# Design review of a minibinder against a Streptomyces DinB-like domain-containing protein

Target, a DinB-like domain-containing protein from Streptomyces, or possibly one domain of it: MTETAVTPYPEAPAEIAAAVLDRIEANQAAFNMYYWAHLPESRQLDPDAEPACGTTLCAAGWVAHLTGWTLVHLPEDQDEEVIGRDADGREYSSYTNVFAEKGDHRRFIGDVARDALRLADTETFWDAPAEKALSRLRAIAGR

Starting minibinder, 87 residues: RKFLSEAQEESLYNFIMMMAEDVGEEGVDEAKADEVIDLVVDKLGDETPKYINPNGPISSKKVAAALEEVFEELGFEELAALAKKLR

Folding the sequences together gives this model.
């Protein structure tokens, strides 16, 4: 009998997507595409913690959570600017107070999830309705 | 639309239509969704674009609160209740 090591966070896109789908299936009430992360009872969700009752994460939020990022909710008056690119390559900015942190790095949840799944900027689906987002996750997972 | 880029308008429209689909509200067609967007902009003013991500979820409880008020004003009770849960 070999000692079973605690498995580090999944790194391959297919494994990450499968883990997200498994967690969503086990707790569907904690998933929707309305917020990056909605943390009504806390300012953070550690990667080892189960979401508290009322917490919801979008697909990108679940990817970040299951790949070792702490999700943090800044006070509403501390929104930080997010700069990204749309499908035409145009830059846009908006503000959010929800981020992913690991070590001393704070990143936008969408960027963390895009990198984790190895998606191009034009391939992200963070603005999709839930059924479409689940379909994209299934495709990545090979399901 | 005042203050919002075309991409932000489309994002908010899609968010409203996702909410309507989720509660089964068939009274929100394109014209009604445009009315909702106008009223949200009226409530949030020139700060509205800060909270509408053209490439992801709505990122502020301020938008959810504005949507709740607008849906209440227009008589969409289930949509208002959904928006209240998002606050």
């Amino acid at each position: 009998m070999t000692e079973t090591a605690v498995t580090p966070y999944p790194e391959a896109p297919a494994e990450i997507a499968a883990a997200v789908l498994d967690r969503i299936e086990a707790n569907q009430a904690a998933f929707n595409m309305y917020y990056w992360a909605h943390l009504p009872e806390s300012r953070q969700l550690d990667p080892d913690a189960e979401p508290a009752c009322g917490t919801t994460l979008c697909a990108a939020g679940w990817v970040a959570h299951l790949t070792g990022w702490t999700l943090v909710h800044l006070p509403e008056d501390q929104d930080e600017e997010v700069i990204g690119r749309d499908a035409d390559g145009r830059e846009y900015s908006s503000y959010t107070n929800v981020f992913a942190e690991k070590g001393d790095h704070r990143r936008f949840i969408g960027d963390v999830a895009r990198d984790a799944l190895r998606l191009a900027d034009t391939e992200t689906f963070w603005d999709a309705p839930a059924e479409k987002a689940l379909s994209r996750l299934r495709a990545i997972a090979g399901r | 639309r005042k203050f919002l880029s075309e991409a932000q308008e489309e994002s908010l429209y899609n968010f409203i239509m996702m909410m309507a689909e989720d509660v089964g509200e068939e009274g929100v067609d394109e014209a009604k969704a445009d009315e909702v967007i106008d009223l949200v902009v009226d409530k949030l003013g020139d700060e509205t674009p800060k909270y509408i991500n053209p490439n992801g979820p709505i990122s502020s409880k301020k938008v959810a609160a504005a949507l709740e008020e607008v849906f209440e004003e227009l008589g969409f009770e289930e949509l208002a209740a959904l928006a209240k849960k998002l606050r």

The site centred on an aromatic loop of the target, Tyr34, Tyr35 and Trp36, with Met33, Trp126 and Pro129 nearby. The binder met it with helices 1 and 5 and the loop between helices 3 and 4, and also reached the target's Glu76 and Tyr95. All structures and outcomes here are computed predictions, untested by experiment.

1. The first variant put glutamate in place of Met18, which lay in binder helix 1 against the target's Met33, Tyr34 and Pro129. Under this mutation, predicted affinity went down, and the starting design remained the incumbent. The variant could not be placed reliably on the target, probably because a carboxylate is costly to bury among such nonpolar groups.

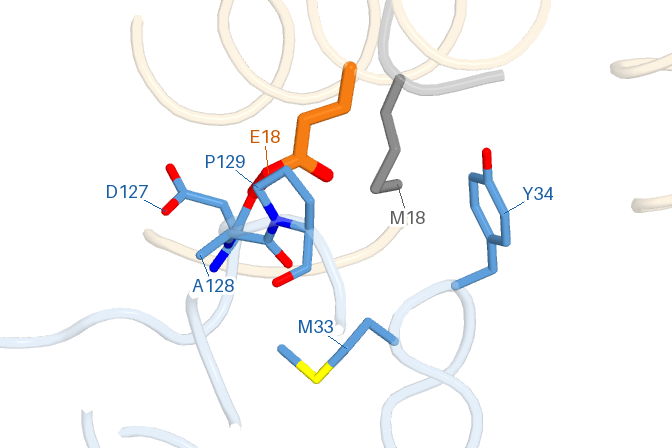
Glutamate in place of Met18 near the target's Met33, Tyr34 and Pro129, with the old side chain gray, the new one orange and target residues blue. In every panel, a dashed line is a polar contact in that particular model; the discussion ignores those that don't recur across predictions.

2. Aspartate was tried in place of Pro57, a binder loop residue nestled among the target's Tyr34, Tyr35, Trp36 and Trp126. Where this mutation was made, modelled affinity fell steeply. No dependable binding mode emerged, suggesting that these rings could not compensate a charged group for the water it would lose.

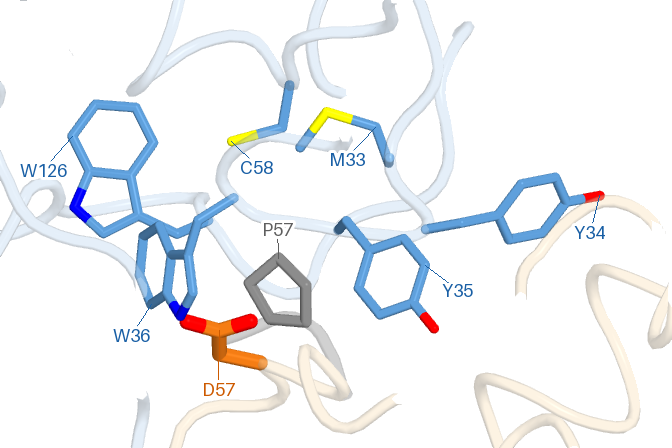
Aspartate in place of Pro57, laid onto the earlier design's pose beside the target's Tyr34, Tyr35, Trp36 and Trp126.

3. Glutamate went in place of Lys85, in binder helix 5, which only grazed the target's His38. The prediction flagged this variant as probably indistinguishable from the incumbent, and it was not kept. The glutamate merely brushed the target's Tyr35, so the position seemed too peripheral for its charge to matter.

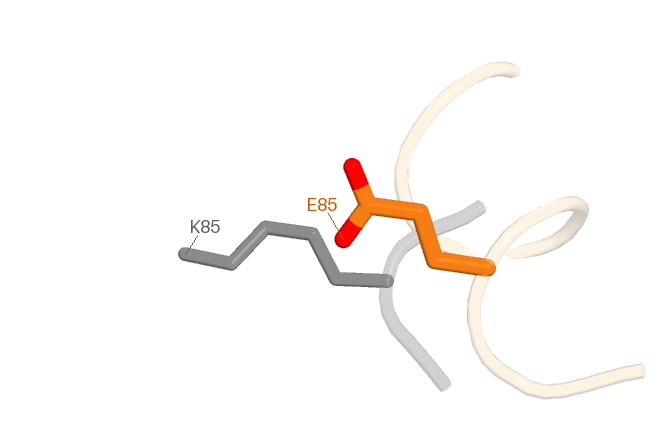
Glutamate in place of Lys85, with no target residue close enough to be drawn.

4. Valine was put in place of Lys50, in binder helix 3, which rested on the target's Tyr95. The computed verdict was probably no real difference in affinity, and lysine stayed. Valine made no lasting contact with the target, implying that the lysine side chain had contributed little.

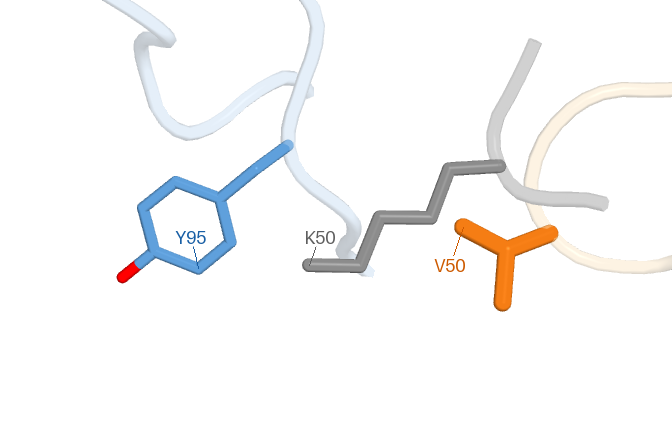
Valine in place of Lys50 beside the target's Tyr95.

5. This variant had lysine in place of Asn55, a binder loop residue on the fringe of the target's Trp36, Trp126 and Asp127. Under this mutation, predicted affinity went up, and the variant became the incumbent. Lys55 lay against the target's Asp86 and Tyr92 and hydrogen-bonded to the backbone of its Thr124. Binder Asn53 also settled onto the target's Tyr92 and Ser94, and binder Ser59 onto the target's Tyr35. A longer, positive side chain plausibly suited this acidic neighbourhood and helped seat the loop.

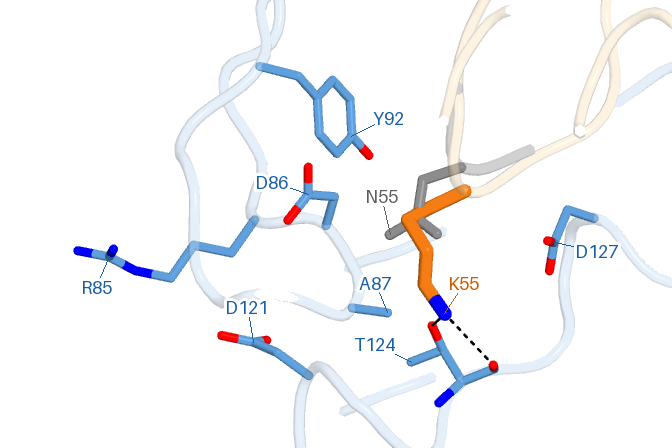
Lysine in place of Asn55 near the target's Asp86, Tyr92, Thr124 and Asp127.

6. Tyrosine in place of Asp22 came with arginine in place of Ser59. Asp22, in binder helix 1, had hydrogen-bonded to the target's Tyr34, while Ser59, in the binder loop, had touched the target's Tyr35 and bonded to the backbone on either side of it. Where both mutations were made, expected affinity dropped sharply. The complex could not be modelled with confidence. Either larger side chain may have crowded the aromatic loop and broken hydrogen bonds, but neither was tested alone.

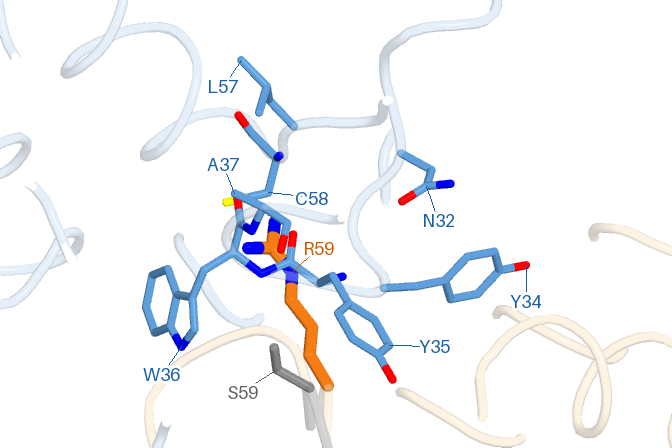
Arginine in place of Ser59, laid onto the earlier design's pose near the target's Tyr34, Tyr35 and Trp36.

7. Tryptophan went in place of binder Pro57, which in this incumbent touched the target's Tyr34, Tyr35, Trp36, Cys58 and Trp126. The prediction flagged it as probably far looser than the incumbent. Its position on the target was uncertain. Nonpolar character was apparently not enough, and the indole ring was probably too big for the pocket.

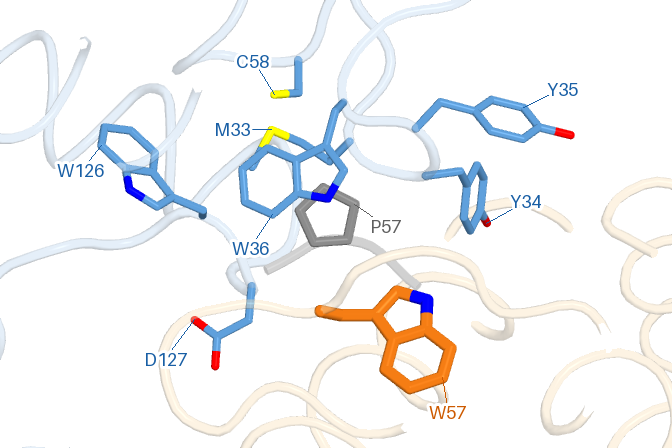
Tryptophan in place of Pro57 among the target's Tyr34, Tyr35, Trp36, Cys58 and Trp126.

8. Tyrosine in place of Lys50 was paired with arginine in place of Gly56. Binder Lys50 had leaned on the target's Tyr95, their backbones hydrogen-bonded, and Gly56, in the binder loop, had skimmed the target's Trp36, Trp126 and Asp127. The computed verdict was probably a large loss in affinity. No trustworthy arrangement of the complex resulted. Since position 50 had tolerated valine, a lack of room for arginine at 56 seemed the likelier cause, though the pairing left that unproven.

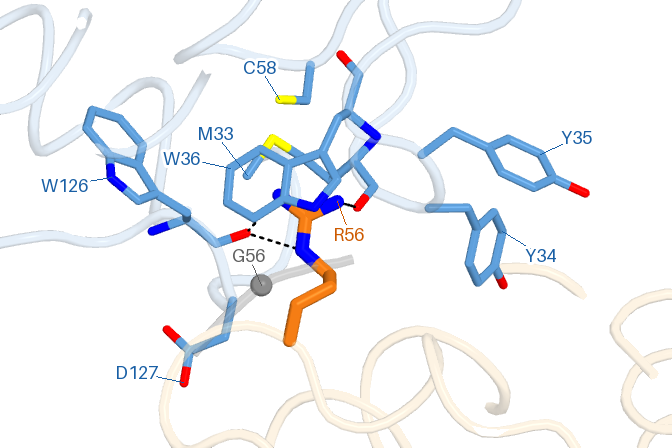
Arginine in place of Gly56 near the target's Trp36, Trp126 and Asp127.

9. Tyrosine in place of Pro54 accompanied phenylalanine in place of Leu86. Pro54, in the binder loop, had rested on the target's Tyr92; Leu86, in helix 5, had touched the target's Tyr34 and made a backbone hydrogen bond to its Tyr35. Under these mutations, predicted affinity went down. Tyr54 still met the target's Tyr92, and Phe86 lay against its Tyr34 and Tyr35, but without the hydrogen bond. Binder Pro57 and Ser59 gained hydrogen bonds, while Met18 lost its packing against the target's Met33, as did Asn53 against the target's Tyr92 and Ser94. The larger rings may have shifted the binder's seating.

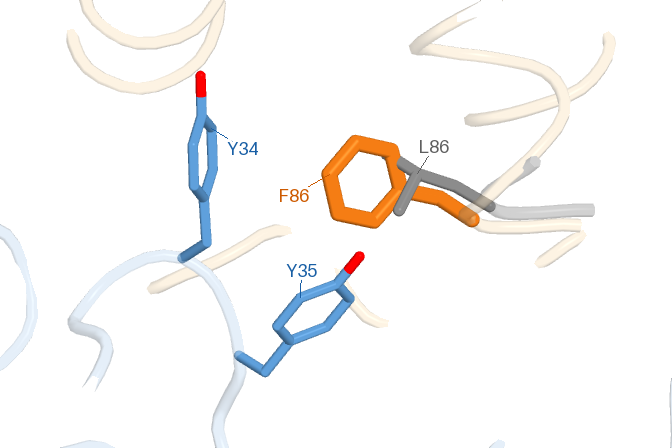
Phenylalanine in place of Leu86 beside the target's Tyr34 and Tyr35, with the old binder laid onto the new pose.

10. The binder loop received isoleucine in place of Asn53 and glycine in place of Lys55. Asn53 had hydrogen-bonded to the target's Tyr92 and touched its Ser94, and Lys55 had reached the target's Asp86, Tyr92 and Thr124. Where these mutations were made, modelled affinity climbed, and both were carried forward. Ile53 fitted against the target's Tyr92, Thr96 and Phe108, and Gly55 formed a hydrogen bond between its backbone and that of the target's Asp127. In binder helix 1, Ala7 met the target's Asp86 and Asn14 bonded to its Asp127. Nonpolar burial and a closer backbone approach probably outweighed the costs: binder Glu6 neared the target's like-charged Asp88, Pro57 left the target's Cys58, and Ser59 lost its bond to the target's Trp36. Neither mutation could be credited alone.

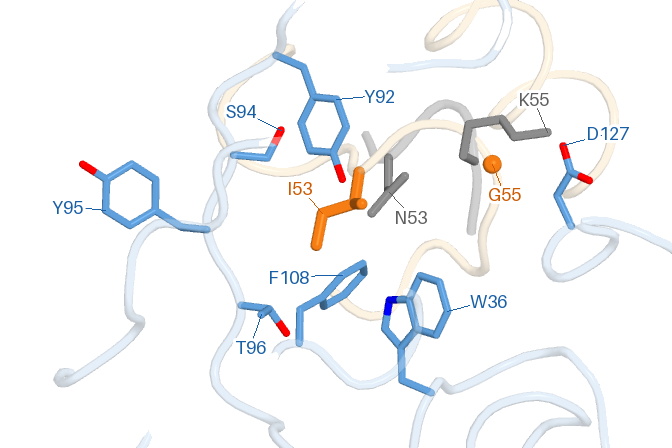
Isoleucine in place of Asn53 and glycine in place of Lys55 near the target's Tyr92, Thr96, Phe108 and Asp127.

11. Lysine in place of Asp22 came with tyrosine in place of Gly55. The old binder residues had hydrogen-bonded to the target's Tyr34 and Asp127, respectively. The prediction flagged the pair as probably much looser than the incumbent. Both bonds vanished: Lys22 simply lay against the target's Tyr34, and Tyr55 made only glancing contacts. Binder Ala7 and Met19 also lost their packing, and new backbone bonds from Lys50 and Pro57 apparently did not make up for these losses.

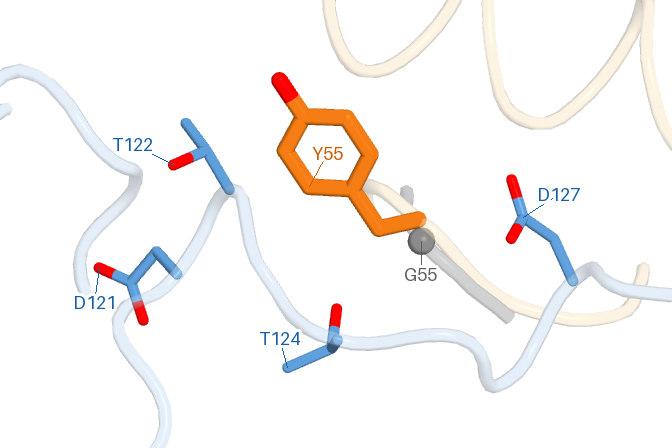
Tyrosine in place of Gly55 near the target's Asp121, Thr122, Thr124 and Asp127.

12. Glutamate was again tried in place of binder Lys85, which now lightly touched the target's Tyr35. The computed verdict was probably no real change in affinity, and lysine was retained. Glutamate made the same faint contact, again consistent with a position at the rim of the interface.

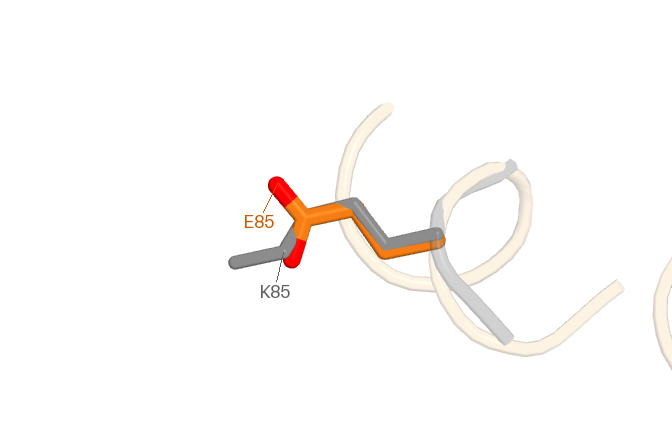
Glutamate in place of Lys85, with no target residue near enough to appear.

13. Lysine went in place of Ala64, in binder helix 4, which had no persistent contact with the target. Under this mutation, predicted affinity went up, and Lys64 joined the incumbent. It only brushed the target's Tyr34 and Tyr35, but binder Asp22 gained packing against the former and Leu86 a backbone hydrogen bond to the latter. The benefit may have been indirect, as the lysine's own contacts did not explain it.

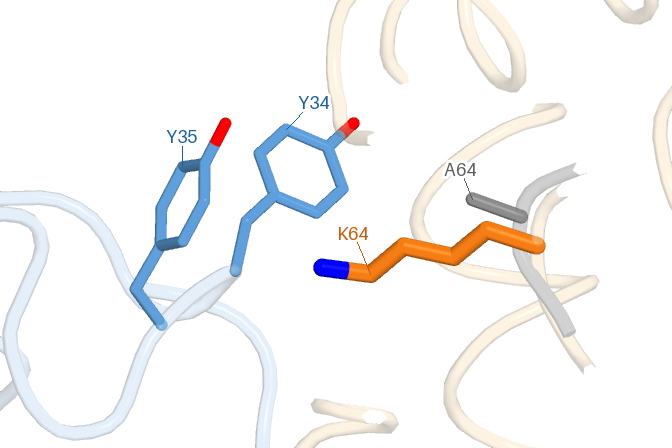
Lysine in place of Ala64 near the target's Tyr34 and Tyr35.

14. Glutamine was put in place of Ser11, in binder helix 1, which just reached the target's Asp127. Where this mutation was made, expected affinity fell a long way. Glutamine made the same marginal contact, and no others changed. The helix may need a small residue here, but the contacts did not account for the loss.

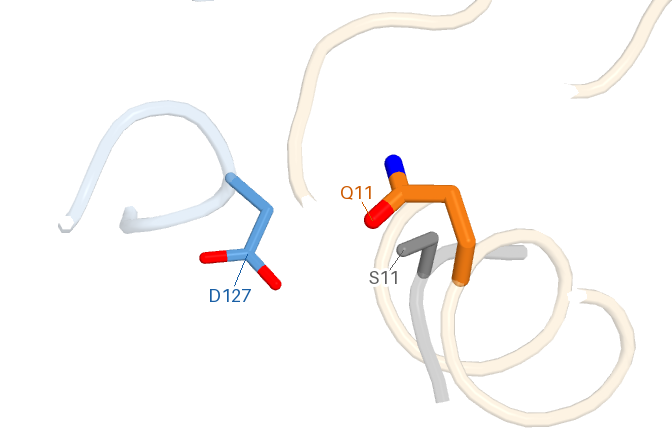
Glutamine in place of Ser11 beside the target's Asp127.

15. Aspartate went in place of binder Ser59, by now only loosely touching the target's Trp36 and Thr96. The prediction flagged it as probably level with the incumbent, and it was not adopted. Asp59 pressed against the target's Trp36 and hydrogen-bonded to its Thr96, gains perhaps cancelled by the cost of partly burying a charge.

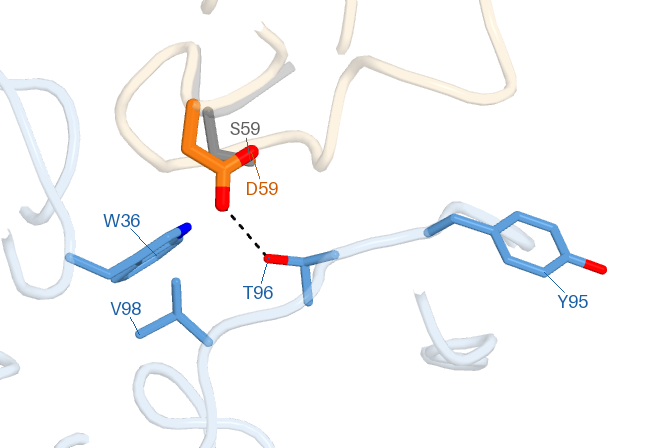
Aspartate in place of Ser59 near the target's Trp36 and Thr96.

16. Isoleucine was tried in place of binder Pro57, which sat against the target's Tyr34, Tyr35 and Trp36. The computed verdict was probably no real difference, so proline stayed. Isoleucine kept those contacts and added the target's Cys58. Binder Ser11 gained a hydrogen bond to the target's Asp127, while Leu86 lost its bond to the target's Tyr35. Taken with aspartate and tryptophan, this suggested that the pocket needed a moderately sized nonpolar residue, not necessarily proline.

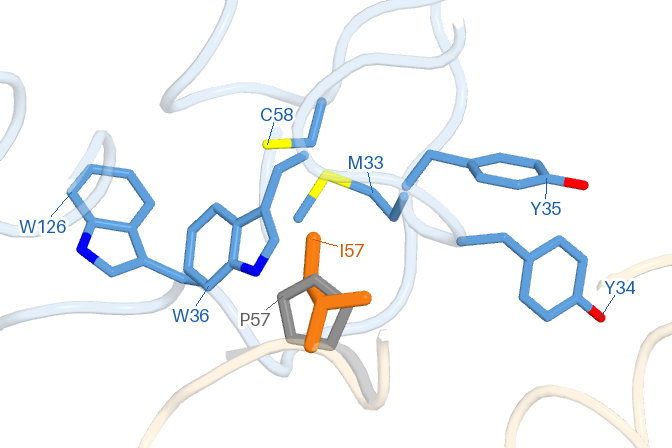
Isoleucine in place of Pro57 among the target's Tyr34, Tyr35, Trp36 and Cys58.

17. Proline went in place of binder Gly55, whose backbone was hydrogen-bonded to that of the target's Asp127. Under this mutation, predicted affinity went down. Pro55 touched that aspartate without the bond, and binder Pro54 lost contact with the target's Asp86, although Ser11 and Ile53 gained contacts. Proline has no amide hydrogen and restricts the backbone, either of which could have spoiled the loop's fit.

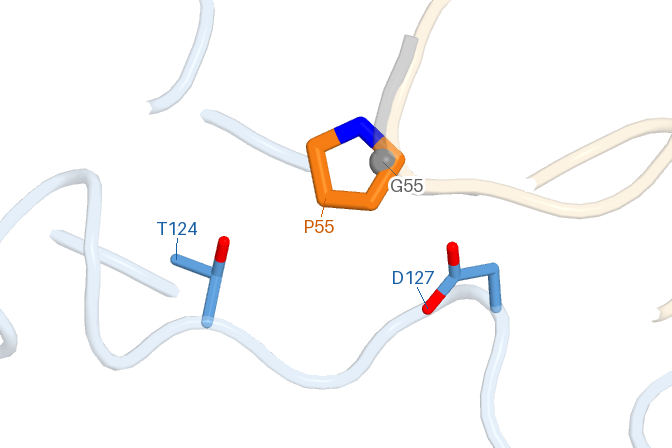
Proline in place of Gly55 near the target's Thr124 and Asp127.

The best design was variant 13, with isoleucine in place of Asn53, glycine in place of the original Asn55 and lysine in place of Ala64. It was predicted to bind far better than the start, with a confidently modelled interface.

Final sequence: RKFLSEAQEESLYNFIMMMAEDVGEEGVDEAKADEVIDLVVDKLGDETPKYIIPGGPISSKKVKAALEEVFEELGFEELAALAKKLR

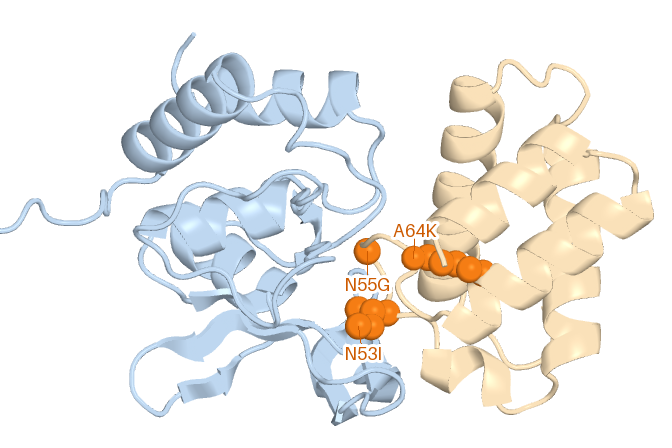
The whole final complex, with the target pale blue, the binder pale orange and the side chains that differ from the start as orange spheres.

The predictions favored a binder that surrounded the target's Tyr34 with nonpolar side chains, at Phe15, Met18, Met19 and Leu86, and offered it a hydrogen bond from Asp22. In the binder loop they favored proline or isoleucine at 57 for the aromatic pocket, and Ile53 together with Gly55, the first covering the target's Tyr92 and Phe108 and the second pairing with the backbone of its Asp127. Backbone bonds from binder Pro49, Lys50 and Ile52 held the target's strand at Ser94 and Tyr95, and binder Lys61 formed a salt bridge with the target's Glu76. Lysine was preferred to alanine at binder position 64, whereas Val50, Asp59 and Glu85 made little difference. The predictions disfavored acidic residues at binder positions 18 and 57, tryptophan at 57, proline at 55 and glutamine at 11. Larger residues at 22, 54, 56 and 86, and tyrosine at 50 or 55 or arginine at 59, also warranted caution, though they were seen only in paired mutations.